# A helical minibinder against an Aspergillus Ecp2 domain

The surface covered by the binder combined exposed strands, a short helix and several flanking loops, with hydrophobic patches set among polar and acidic groups. It belonged to an Ecp2 effector domain-containing protein from Aspergillus. All structures and outcomes here were model predictions, and experiments might show different effects on binding.

Target sequence: MVSIKSALVTLALSTTALAGVRCGSSELEAPKDQLQQCIDELHARDQELCTVPAGQLNMGFVHIGTAMITGVHNDGNTEEDTSSWCGHVADAAQEILDQCGGDKDTVSGSNEAYGNGNLSVNLIYRDEDGPDT

Starting binder, 72 residues: SMSPEELIEELKKLKQQLEEQGLTIEAKMAQKWIDAVEEAKKNGSPRRLAVKVYIAEQILDVLKKIYARAQQ

Predicted starting complex, target first:
Amino acid sequence: MVSIKSALVTLALSTTALAGVRCGSSELEAPKDQLQQCIDELHARDQELCTVPAGQLNMGFVHIGTAMITGVHNDGNTEEDTSSWCGHVADAAQEILDQCGGDKDTVSGSNEAYGNGNLSVNLIYRDEDGPDT
Amino acid sequence: SMSPEELIEELKKLKQQLEEQGLTIEAKMAQKWIDAVEEAKKNGSPRRLAVKVYIAEQILDVLKKIYARAQQ
């Protein structure tokens, strides 16, 4: 009984990689407080489109300090934009922060934007000198 | 995940394949990320390199999908 209940709960929690949220490795992690500020900024832009433009595969949507939220065009259609409302990007980002952050001060991970499986959302450390995209 | 060297070699191979299919924009994207990983490998911290490798792996995966579709 205990092992069956524990296995079911553990399997549900341990299958986060299959549910869209994937937690990143420690060297990719950014400060949780700065990522929360990024999420809050995207929520303030709730009805703006967060777009990965045609001809690009990666876009930095927002960065604060050493934290960044990016989007990746999953299906590789370089002839069309892929977009989600920035509020939906923020919701996907919040799931990563909540599920991958735990008690740590830093977090990284990826998820799919709500309503658009072609747009992957990443929480990641900001490269100090490189392109955001 | 891939080492930076393995990733660069895969991107170079894919860039050539994309060029052979006339996918010039996509080949330039491959070259952009080759350059970014090479720069981080030469000049960056281990953390900067890890970030560049992570992003470039995402780009490699997407460019492989594009190439596969073009062969259909």

The binder's third helix ran across target L28, I124, V72 and L57, while its second helix met the loops around target G55, T78 and T133. Each trial mutated the baseline, the best design up to that point, and was compared with it.

## Trial 1: I25T

With I25T in the second helix, the design ranked lower. Neither side chain held a steady target contact, but neighbouring E26 lost its hydrogen bond to target T78, and V62 lost touch with target L57. The cost may therefore have been indirect. The baseline was retained.

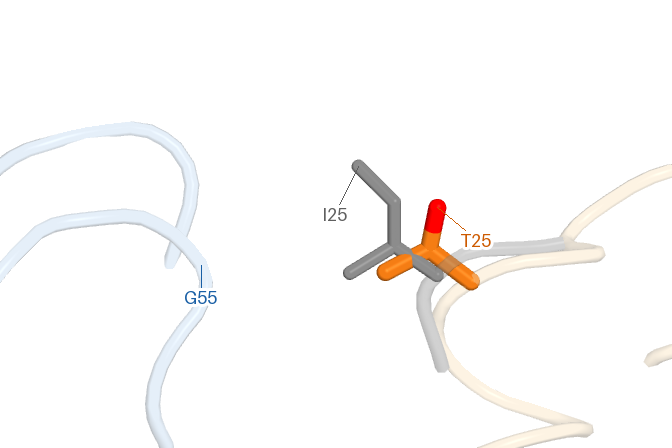
I25T near target G55, with the old side chain gray, the new one orange and target residues blue. Here and below, any dashes link polar atoms that lie close in one sampled model; the description keeps to bonds found in a majority of the models.

## Trial 2: M29E and R47K

The predicted effect of M29E with R47K was positive. In the second helix, M29 had lain against target G55, Q56 and L57; glutamate stayed against L57 and hydrogen-bonded to its backbone. In the third helix, lysine preserved arginine's bonds to the backbone of target E27 and E29, kept its contact with Y125 and also leaned on E27. The added backbone bond may have helped, but neither mutation was tested alone. Both entered the baseline.

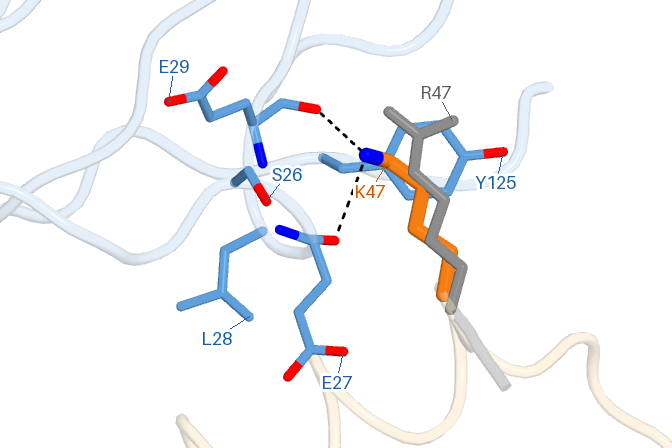
R47K beside target S26, E27, L28, E29 and Y125.

## Trial 3: V62A

V62A, in the third helix, came out far ahead in the prediction. Valine had touched target L57 and N74, whereas alanine touched only N74. Farther along the helix, V51 gained contact with target I124, and I55 with target N122. Removing a branched side chain plausibly let the helix settle against the strands, and alanine also favors helical structure. The mutation was carried forward.

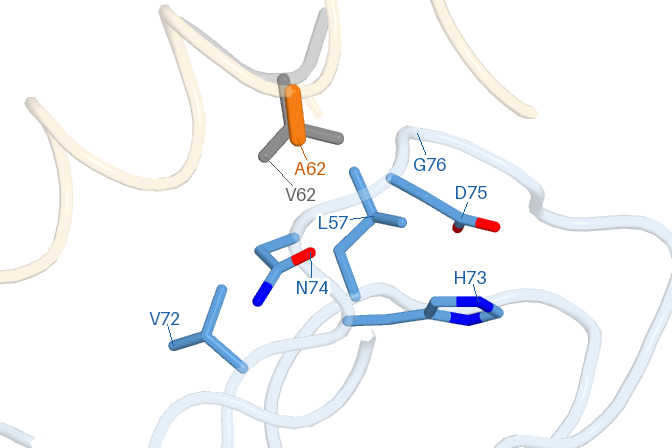
V62A with target L57 and the stretch from V72 to G76.

## Trial 4: I59F and A62S

Combining I59F and A62S ranked far lower. In the baseline, these third-helix positions rested on target L57 and N74, respectively; the variant could not be placed reliably on the target. A bulky ring or a poorly accommodated hydroxyl could have been responsible. Both mutations were dropped.

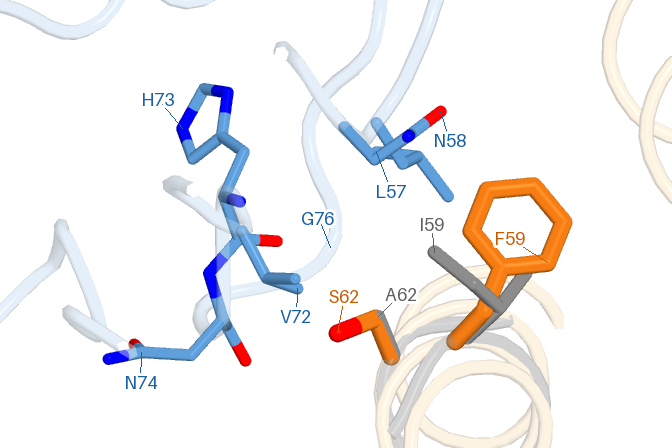
I59F and A62S laid onto the earlier design's pose, near target L57, N58, V72 and N74.

## Trial 5: I66A

I66A had a positive predicted effect. Late in the third helix, alanine met target G76 just as isoleucine had. Hydrogen bonds from Y54 to target N122 and from R69 to the target G76 backbone disappeared, so the contacts did not explain the gain. A small side chain may simply have fitted this loop more easily. The variant became the baseline.

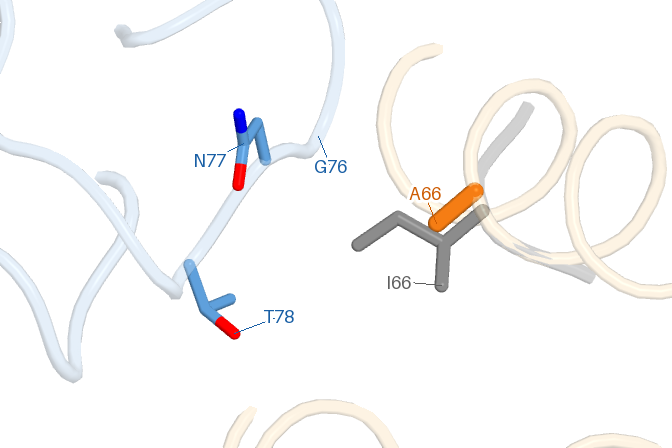
I66A beside target G76, N77 and T78.

## Trial 6: R48W and L63K

R48W with L63K, both in the third helix, came out far behind in the prediction. Tryptophan spread over target M68, R126, D127 and P131 but gave up arginine's salt bridge to D127. Lysine left leucine's hydrophobic partner, target L57, for hydrogen bonds to G76 and T78 and a salt bridge to E79. The binder shifted, and its I25 and E26 lost interactions with target T78. The new contacts apparently could not compensate, and neither mutation was kept.

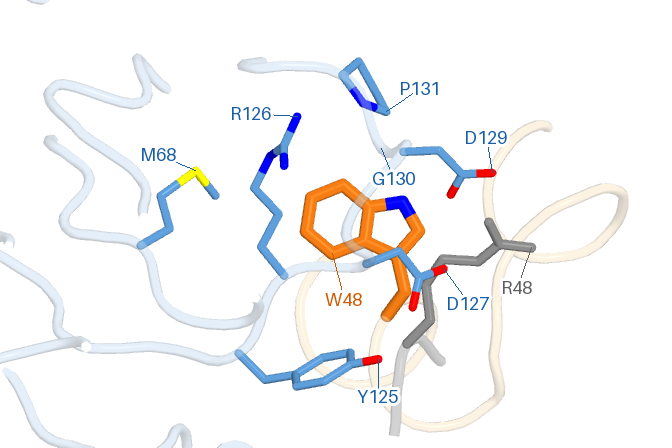
R48W among target M68, Y125, R126, D127 and P131.

## Trial 7: Y54K

The predicted effect of Y54K was strongly negative. From the middle of the third helix, tyrosine had covered target L28, N122 and I124 and hydrogen-bonded to S110. Lysine retained only L28 and I124, while binder V51 and I55 also lost contacts. A flexible, charged chain was probably a poor substitute for a broad ring on this partly hydrophobic patch. Tyrosine stayed.

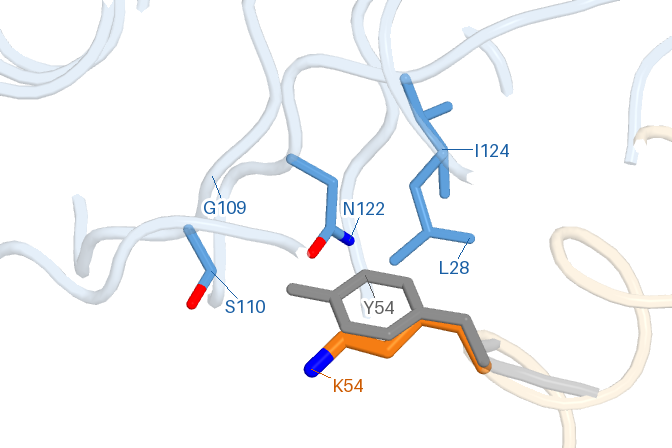
Y54K facing target L28, G109, S110, N122 and I124.

## Trial 8: K47N

K47N ranked about level with the baseline. Asparagine hydrogen-bonded to the backbone of target E27, where lysine had bonded to that of target E29, and both touched Y125. This suggested that a neutral hydrogen-bond donor could serve as well as a charged one. Lysine was retained.

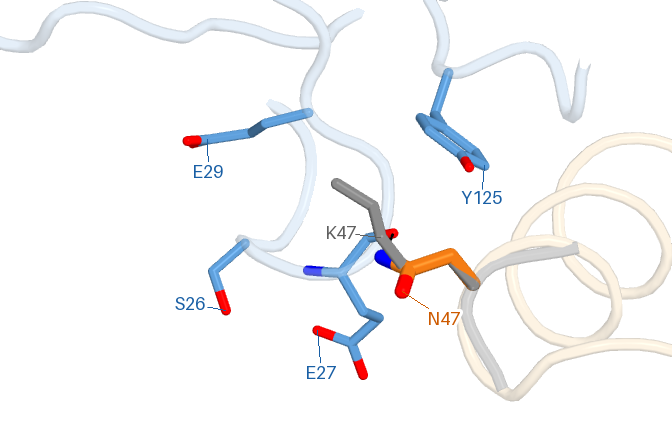
K47N near target S26, E27, E29 and Y125.

## Trial 9: E39F

For E39F, in the second helix, the predicted effect was neutral. Glutamate had only grazed target P131, while phenylalanine lay against target D129. Binder K32 gained a salt bridge to target D132 as R48 lost its own to target D127, so gains and losses may have cancelled. The baseline stood.

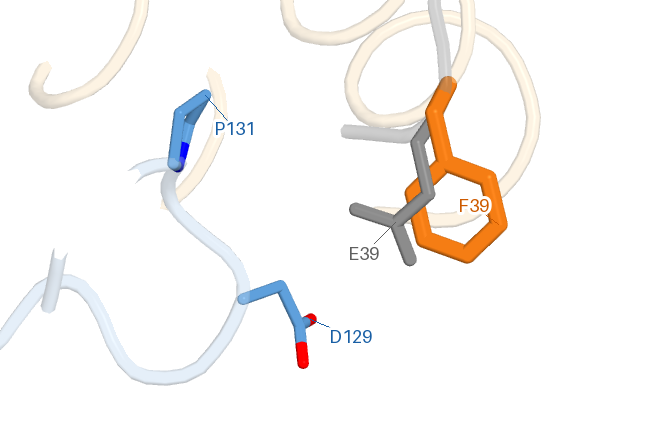
E39F beside target D129 and P131.

## Trial 10: L63F

With L63F, the design ranked far lower. The ring kept leucine's contact with target L57 and extended to T78, but the binder moved. Its I25 came away from target G55 and T78, and its E29 lost the bond to the target L57 backbone. As with lysine in trial 6, reaching toward T78 accompanied a shifted pose, suggesting that leucine fitted this space better. Leucine remained.

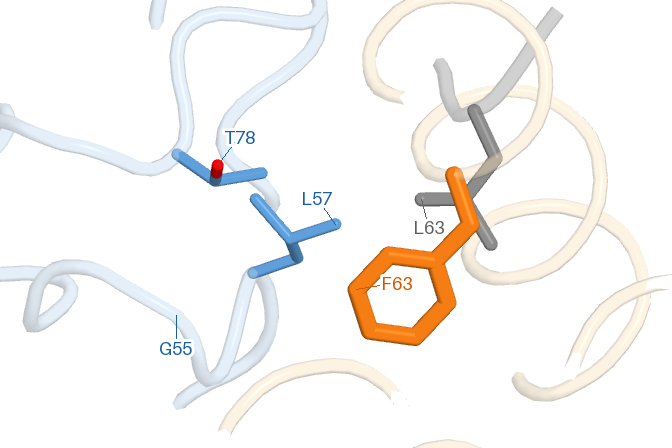
L63F among target G55, L57 and T78.

## Trial 11: E39H

E39H came out roughly even in the prediction. Histidine exchanged glutamate's marginal contact with target P131 for an equally faint one with D129. Binder K32 again paired with target D132, while Y54 lost its bond to target S110. Position 39 seemed too peripheral to matter much, and the mutation was not adopted.

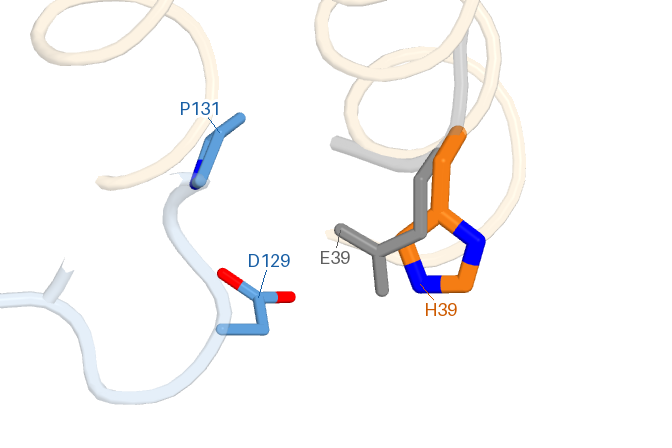
E39H near target D129 and P131.

## Trial 12: K52Q

K52Q, in the third helix, left the ranking essentially unchanged. Lysine had brushed target P131, D132 and T133, and glutamine still brushed P131 and T133. Lysine had formed no salt bridge here, which may explain why its charge was dispensable. The baseline was kept.

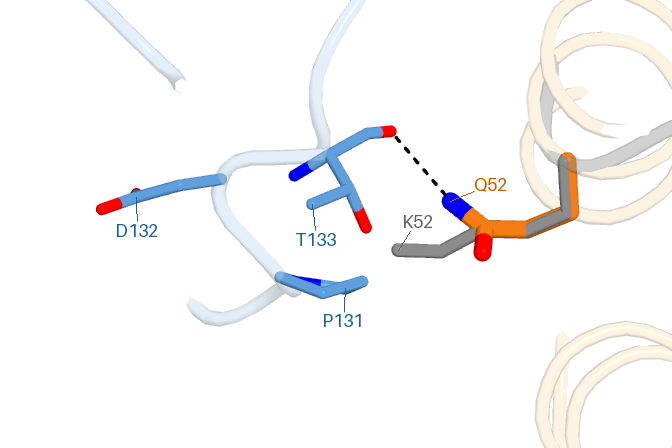
K52Q alongside target P131, D132 and T133.

## Trial 13: E29D and K47P

Together, E29D and K47P had a strongly negative predicted effect. Binder E29 and K47 had each hydrogen-bonded to the target backbone, but the variant yielded no dependable binding arrangement. Aspartate has a shorter reach than glutamate, and proline cannot donate a hydrogen bond and may distort a helix. Their contributions could not be separated, and both were discarded.

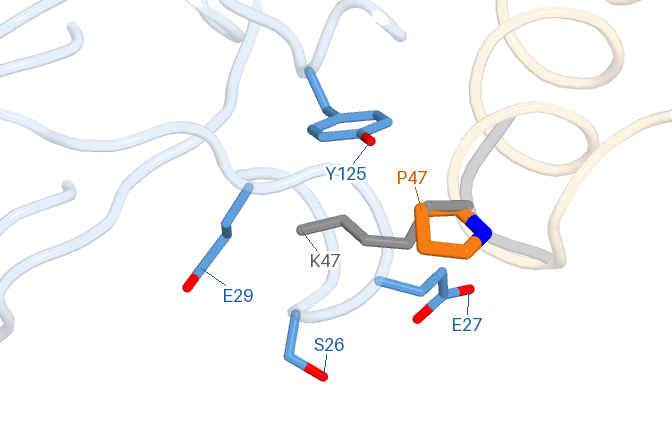
K47P laid onto the earlier design's pose, near target S26, E27, E29 and Y125.

## Trial 14: I25N and A36V

The second-helix pair I25N and A36V ranked much the same as the baseline. Isoleucine, by now resting against target G55 and T78, gave way to an asparagine hydrogen-bonded to target E79. Position 36 had no lasting target contact in either form. Despite trial 1, position 25 could apparently accept a polar residue in this setting. Neither mutation was carried forward.

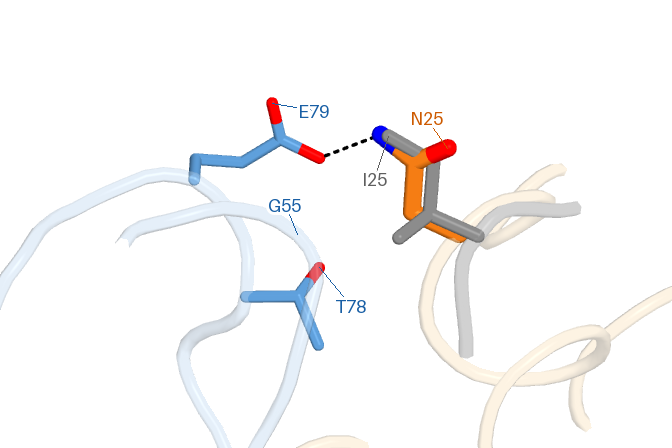
I25N near target G55, T78 and E79.

## Trial 15: A62V

The reversion A62V came out behind in the prediction. Valine touched target H73 in place of alanine's partner N74. Binder E29 lost its bond to the target L57 backbone, and V51 parted from target L28, although new hydrogen bonds appeared elsewhere. In agreement with trial 3, extra bulk here seemed to disturb the wider fit. Alanine stayed.

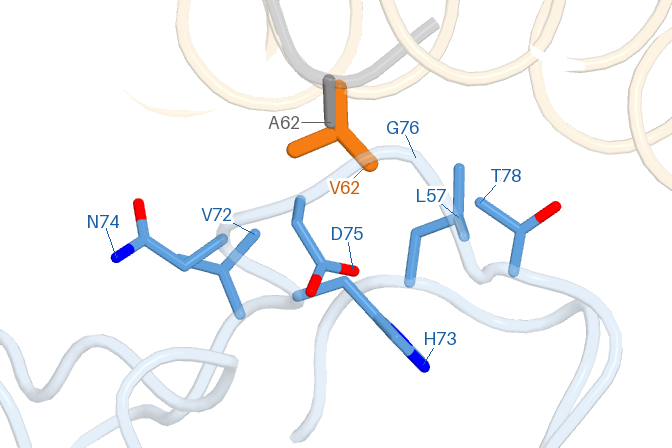
A62V with target L57, V72 to G76, and T78.

## Trial 16: E39D and Q58F

E39D with Q58F ranked far lower. Aspartate lost glutamate's faint contact with target P131. In the third helix, phenylalanine touched target V72, S120 and N122 but could not reproduce glutamine's hydrogen bond to N122. Since position 39 had tolerated other mutations, Q58F was the likelier cause, though it was not isolated. The baseline was unchanged.

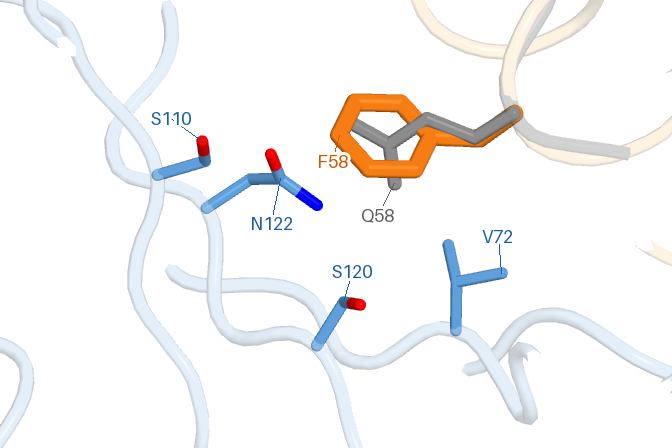
Q58F facing target V72, S110, S120 and N122.

## The resulting design

The best design, from trial 5, carried M29E, R47K, V62A and I66A. It ranked far higher than the start, and its interface was predicted with confidence.

Final sequence: SMSPEELIEELKKLKQQLEEQGLTIEAKEAQKWIDAVEEAKKNGSPKRLAVKVYIAEQILDALKKAYARAQQ

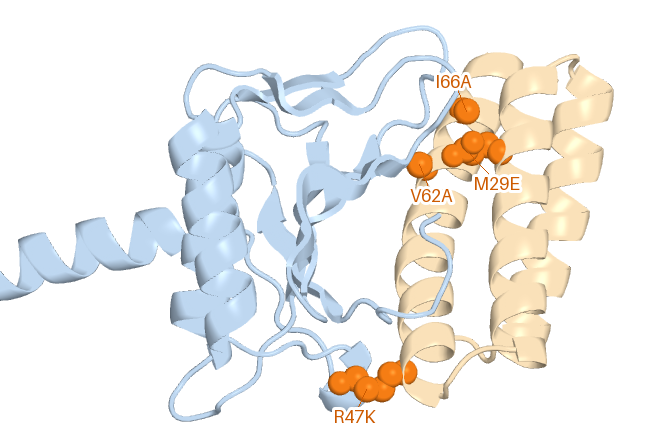
The final complex, with the target pale blue, the binder pale orange and side chains that differ from the start as orange spheres.

## What the target wants from a binder

The predictions favored a closely seated third helix, with aromatic Y54 and aliphatic V51 and I55 covering the target's L28, N122 and I124 patch. Binder I59 and L63 supplied medium-sized hydrophobic side chains for target L57. At positions 62 and 66, facing the target's N74 to G76 loop, alanine was preferred to larger, branched residues.

Around this core, the favored design placed polar partners: binder E29 for the target L57 backbone, E26 for target T78, Q58 for target N122, R48 for target D127, and a donor such as lysine or asparagine at 47 for the backbone around target E27. Peripheral positions 39 and 52 tolerated change.

The predictions argued most directly against lysine at 54, phenylalanine at 63, valine at 62 and threonine at 25. Phenylalanine at 58 or 59 and proline at 47 were also suspect, though tested only in pairs. Throughout, preserving the fit of the helices appeared to matter more than adding contacts.